Researcher: The target is the Rho-binding antiterminator from Shewanella.

Target sequence: MKQSEEQNILACEYHDYIEIICLYRYNVTITLTDNRLIQGQFHTTGFTTHQQHKYEVIKGFDDNQHPIEVKLTEIVKIDVNNQNAQFSSVRFDL

Starting minibinder: MKSIKEKLKEREIKKILDFVDELIKEGKLSSDSEFAKKIRSKVKGKLKPEDIEILKQMIKILKKENEDMKELANLLKRLIYLYEQ

Predicted complex (target, then binder):
């Protein structure tokens, strides 16, 4: 799929889902590009710098209360475990 | 009581201002530039249609710069998206 105006709009919509997760502090399961699963609650997004390049991350804690950060570009899917959430699942690409 | 959309706008505005502040601290953007001044003034208030057009023109310029300016352009696009919904 080529870069286009429609693809940029979809990217914005996906970021809204991430911000909603943080706003409501949902318990979620994140599926990564390498198929790892991360379960926890995330409260904010921000940027982290690695080798002078900024990466947007979601920040929170896993189920054992250990702090975690996940690069947004590594997320394939987010499943919301809460009842009556604004959404149950969102997939970022195929 | 604020709507979900208004809360999302506030979060995006804060992220934009923090990003601009970081660029200035890193010497990648001058605090006196018309670019920085316009971004700060336009995003802090309620965006009118003419403000959105100004930001869209700035986005076109930013997308042709470096990777950090492209990211700033992306953040501005997300704010415009929230207003145009």
């Amino acid at each position: 799929m080529k870069q286009s105006e429609e693809q940029n709009i979809l990217a914005c919509e996906y970021h809204d889902y991430i911000e909603i997760i943080c706003l409501y502090r949902y318990n979620v399961t994140i599926t990564l590009t390498d198929n790892r699963l991360i379960q926890g609650q995330f409260h904010t997004t921000g940027f982290t710098t690695h080798q002078q390049h900024k990466y947007e991350v979601i920040k929170g804690f896993d189920d054992n209360q250990h702090p975690i950060e996940v690069k947004l570009t590594e997320i394939v899917k987010i499943d919301v475990n809460n009842q009556n959430a604004q959404f149950s699942s969102v997939r970022f690409d195929l | 009581m604020k709507s979900i959309k208004e809360k999302l706008k506030e979060r995006e505005i804060k992220k934009i201002l923090d990003f601009v502040d970081e660029l200035i601290k890193e010497g990648k953007l001058s605090s006196d530039s018309e670019f920085a001044k316009k971004i700060r003034s336009k995003v802090k208030g309620k965006l009118k249609p003419e403000d959105i057009e100004i930001l869209k023109q700035m986005i076109k310029i930013l997308k042709k710069e470096n990777e950090d300016m492209k990211e700033l352009a992306n953040l501005l696009k997300r704010l415009i998206y929230l207003y145009e919904q």

All structures here, and every judgement of whether binding rises, falls or holds, are computed rather than measured.

True or false: the binder variant Y81S is predicted to outperform the starting design.

Modeller: False, it is expected to underperform badly. Y81, on the binder's fourth helix, rests against target C12 and E13, and with serine there is no reliable docked arrangement. Serine is probably too small to cover that surface. The starting design remains our baseline.

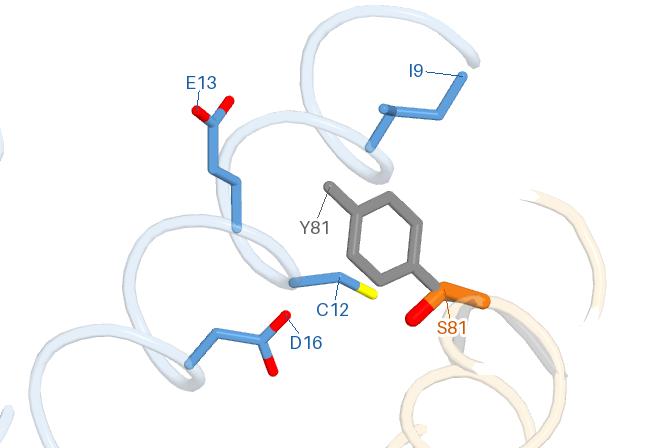
Y81S overlaid on the baseline pose near target C12 and E13, with the old side chain gray, the new one orange and target residues blue. Dashes in these pictures mark polar contacts in a single prediction; the text goes by what most predictions agree on, which may be fewer bonds.

Researcher: Before I order L8V+F19Y+L23W+D68S, does it hurt predicted binding?

Modeller: Yes, severely, and no convincing complex forms. On the binder's first helix, L8 lies against target D16, E19 and I20, and F19 against target F47 and K54. Binder L23 and D68 make little or no contact. Shortening L8 or adding a hydroxyl to F19 could disturb the fit, and a bulky tryptophan could strain the fold, but their effects cannot be separated.

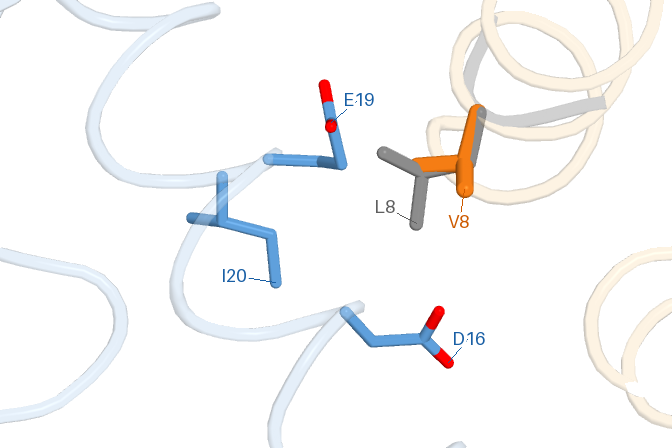
L8V overlaid on the baseline pose beside target D16, E19 and I20.

Researcher: Is F19E+D32S+L62I+K77E a predicted improvement or regression?

Modeller: A large regression, with no dependable pose. Binder D32 and L62 make no lasting contact, and K77 only grazes target N8 and C12. F19E is a plausible suspect, since it puts a charge where a ring lay against target F47, but it is not tested alone.

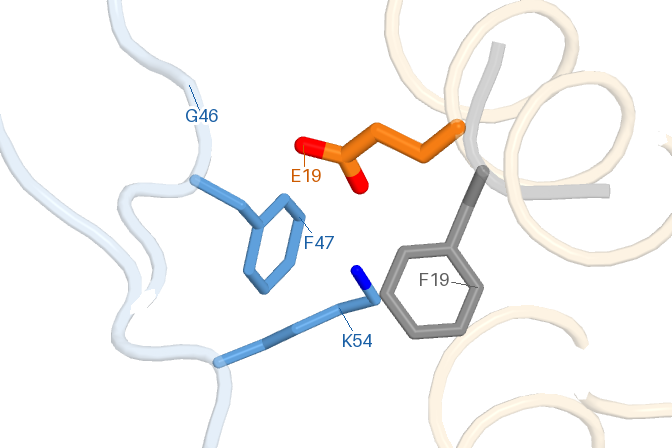
F19E overlaid on the baseline pose beside target F47 and K54.

Researcher: Up, down or flat: modelled binding after R78I?

Modeller: Far down, and the binder finds no clear placement. R78, on its fourth helix, leans on target H15, hydrogen-bonds to it and forms a salt bridge with target E56. Isoleucine is shorter and can make neither polar interaction, which likely explains the loss.

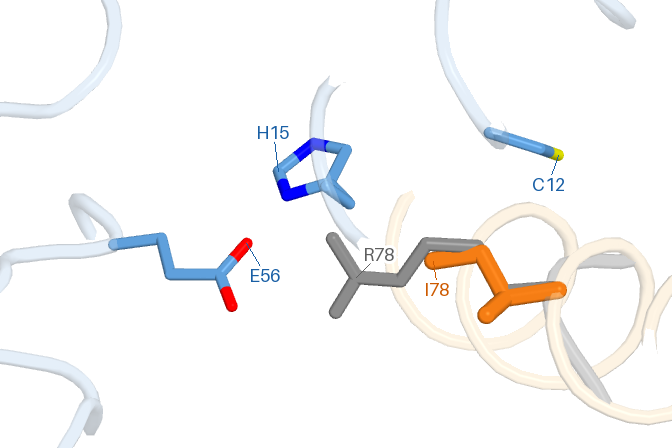
R78I overlaid on the baseline pose near target C12, H15 and E56.

Researcher: Your verdict on K7R+R11Q: is predicted binding tighter, looser or the same?

Modeller: Much looser, without a trustworthy pose. On the first helix, binder K7 lies against target L23 and binder R11 pairs with target E19. K7R keeps its charge while R11Q gives one up, so I suspect the missing salt bridge, though either substitution could contribute.

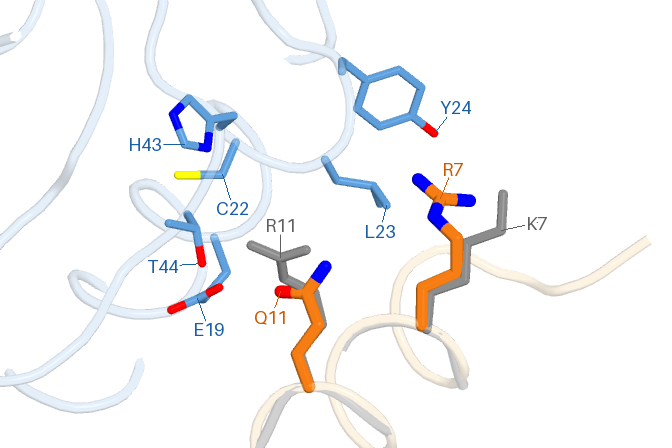
K7R+R11Q overlaid on the baseline pose near target E19, L23 and H43.

Researcher: Is I4H+L8Y+R78L+Y81E a predicted gain or loss?

Modeller: Seemingly a heavy loss, with docking left unresolved. It alters binder I4, which sits on target Y24, along with the contact residues L8, R78 and Y81. The last two already look sensitive individually, and glutamate at 81 would face the like charge of target E13. Blame may well be shared.

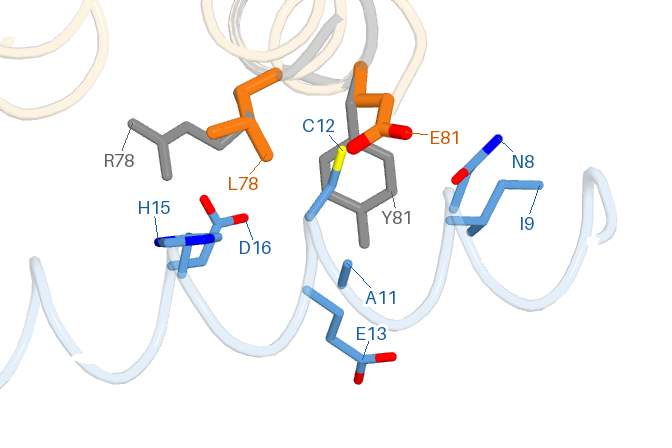
R78L+Y81E overlaid on the baseline pose near target C12, E13 and H15.

Researcher: True or false: E71L is expected to beat the baseline.

Modeller: True. Binder E71, on the fourth helix, touches target F47 but sits close to the negative charge of target E56. Leucine keeps the F47 contact and also nestles against target K54. Removing the repulsion while offering a nonpolar surface probably accounts for the gain. E71L joins the baseline.

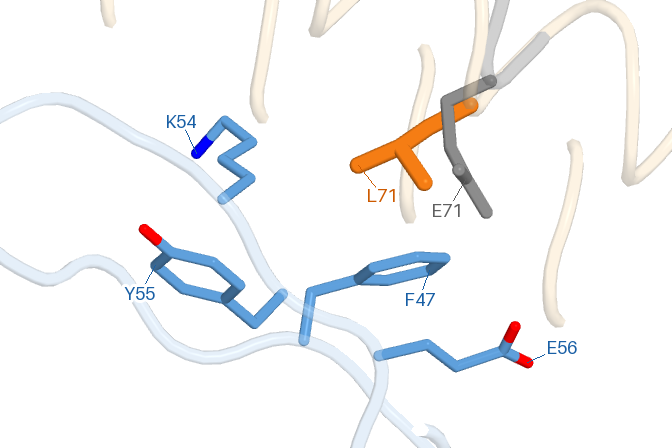
E71L beside target F47, K54 and E56.

Researcher: Would L75R harm binding, according to the predictions?

Modeller: No, it is essentially neutral. Arginine at this fourth-helix position lies against target F47, as leucine does, and adds a salt bridge to target E56. Binder D68 also pairs with target K54, but binder K15 loses both F47 and E56. The exchanges seem to cancel, and L75 stays.

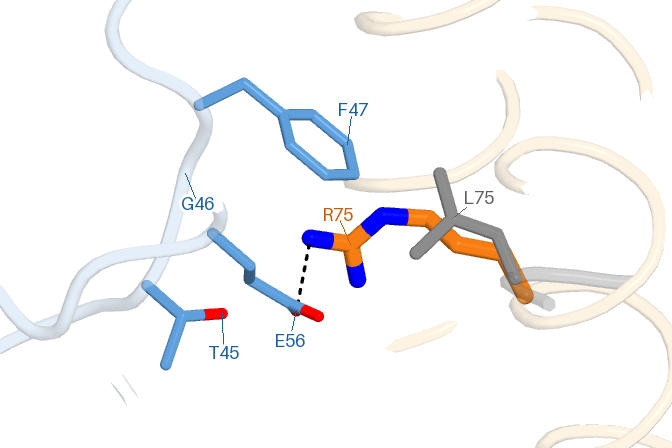
L75R beside target T45, F47 and E56.

Researcher: Does R11T+E22K come out as an improvement or a regression?

Modeller: A large predicted regression. These first-helix substitutions remove the salt bridges from binder R11 to target E19 and from binder E22 to target K54. Threonine only brushes target E19 and L23, and the new lysine has no stable partner. The binder shifts, and its F19 leaves target F47. Those charge pairs may hold the helix in register.

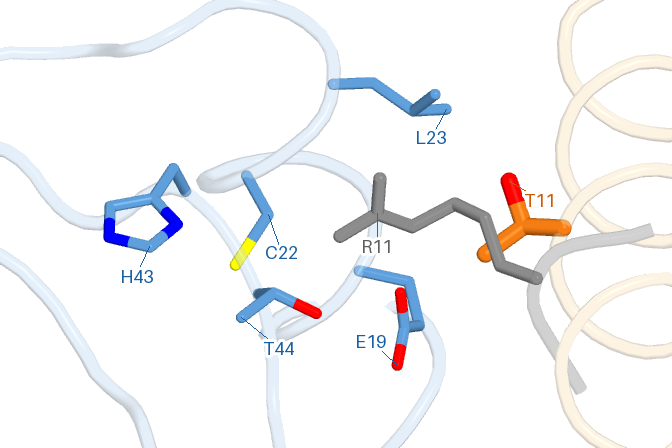
R11T near target E19, L23 and H43.

Researcher: After E65Q+K77H, is computed binding up, down or flat?

Modeller: Up. On the binder's fourth helix, K77 scarcely reaches target C12, whereas histidine settles against both N8 and C12. Position 65, on the third helix, has no regular contact either way. The ring's fit is the likelier explanation, though it is not isolated, and both substitutions carry forward.

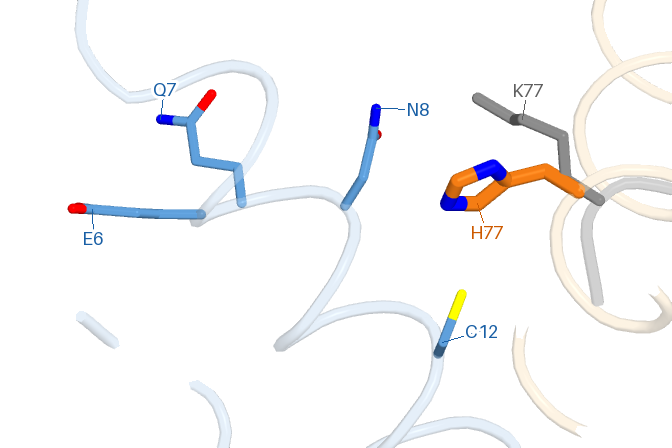
K77H beside target N8 and C12.

Researcher: Is K15L+E26I+L71A+H77F modelled as tighter, looser or the same?

Modeller: Far looser, with no credible pose. Leucine cannot reproduce binder K15's salt bridges to target E19 and E56 or its hydrogen bond to target T45. E26I removes the charge that pairs with target K54, L71A shrinks the side chain on target F47, and H77F changes the ring on target C12. Any of these could matter.

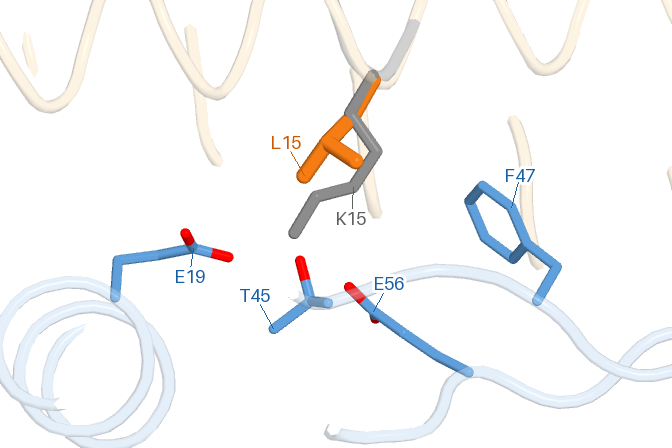
K15L overlaid on the baseline pose near target E19, T45 and E56.

Researcher: Do the predictions make M1S+S31K+D32N+K42I a gain or a loss?

Modeller: Seemingly a gain, and all are kept. These binder positions, in loops and the second helix, have no persistent target contact before or after. Elsewhere, binder I4 reaches target Q86 and binder R11 hydrogen-bonds to the backbone of target H43. However, binder K15 loses target F47 and E56, and binder K28 nears the like charge of target K54. The contacts do not clearly explain the gain.

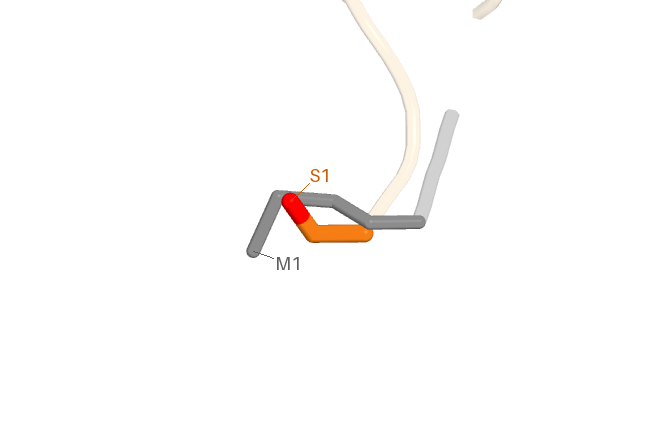
M1S, with no target residue close enough to be drawn.

Researcher: True or false: F19I+H77E should outperform the baseline in the model.

Modeller: False, it falls far short and docks with no certainty. The binder gives up the ring lying on target F47 and K54, and the ring lying on target N8 and C12. Branched isoleucine and charged glutamate may be poor replacements for those flat surfaces, but their shares are unknown.

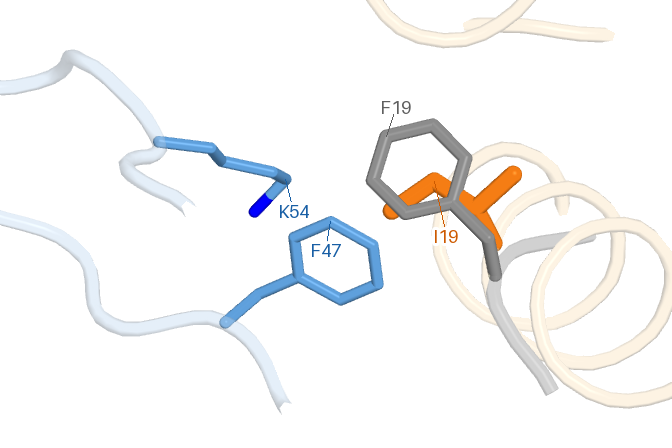
F19I beside target F47 and K54.

Researcher: Before K63S goes on the order sheet, is it expected to hurt binding?

Modeller: Yes, binding suffers. Binder K63, on the third helix, only skims target N8, and serine loses that touch. Binder R11 loses its bond to the target H43 backbone, although binder K15 regains target F47 and E56. Losing a positive charge near an acidic target might matter, but the contacts leave the cause unclear.

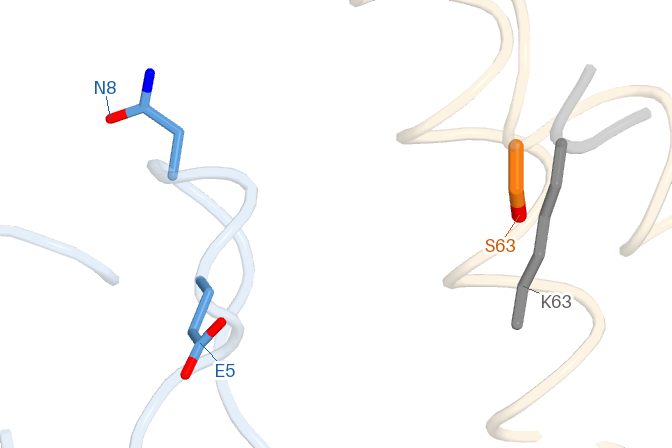
K63S near target E5 and N8.

Researcher: Is L71F+N74M an improvement or a regression in computed binding?

Modeller: A large regression. Phenylalanine keeps leucine's contacts with target F47 and K54 and extends to E56. The neighbouring methionine just reaches target E56, where asparagine had no steady partner. Yet binder L75 loses target F47, E26 loses target K54, and R11 loses the target H43 backbone. Despite new salt bridges from binder K15 and D68, the added bulk seems to disrupt the fit.

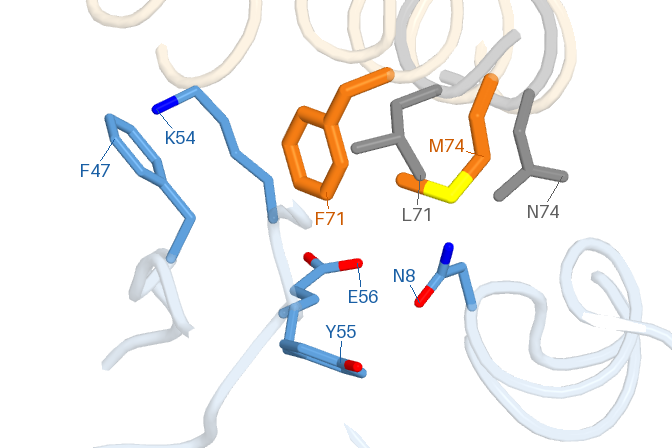
L71F+N74M near target F47, K54 and E56.

Researcher: Up, down or flat: predicted binding after H77D?

Modeller: Sharply down. Histidine rests on target N8 and C12, while aspartate hardly reaches C12. Binder R11 again loses the target H43 backbone, and binder K15's recovered contacts do not compensate. A short, negative side chain probably suits this site poorly, with acidic target residues nearby.

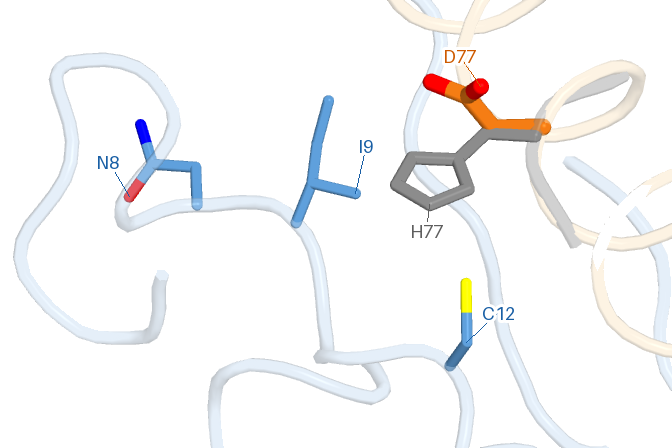
H77D beside target N8, I9 and C12.

Researcher: Which design is best overall?

Modeller: The one carrying M1S+S31K+D32N+K42I+E65Q+E71L+K77H. It is predicted to bind far better than the start, with a confidently modelled interface.

Final sequence: SKSIKEKLKEREIKKILDFVDELIKEGKLSKNSEFAKKIRSIVKGKLKPEDIEILKQMIKILKKQNEDMKLLANLLHRLIYLYEQ

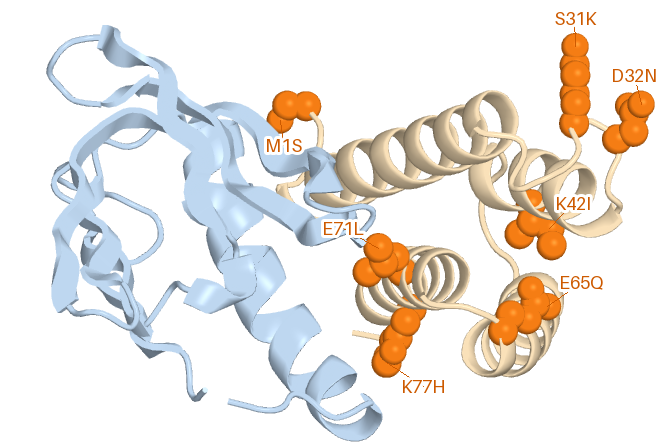
The final complex, with the target pale blue, the binder pale orange and side chains that differ from the start as orange spheres.

Researcher: What does this target want from a binder?

Modeller: The predictions favor an interface carried by the binder's first and fourth helices. On the fourth, the clearest evidence supports R78 reaching target H15 and E56, tyrosine at 81 covering target C12 and E13, and histidine over aspartate at 77. Leucine beats glutamate at 71, beside target F47, while 75 accepts leucine or arginine.

On the first helix, they favor nonpolar I4 and L8, aromatic F19 on target F47, positive R11 and K15 facing target E19, and negative E22 and E26 facing target K54. That evidence is less direct, because those positions change only in combinations.

They disfavor acidic side chains at 71 and 77, extra bulk at 71 and 74 together, and shortening K63, R78 or Y81. An added salt bridge does not guarantee better predicted binding, since it can come at the expense of existing contacts.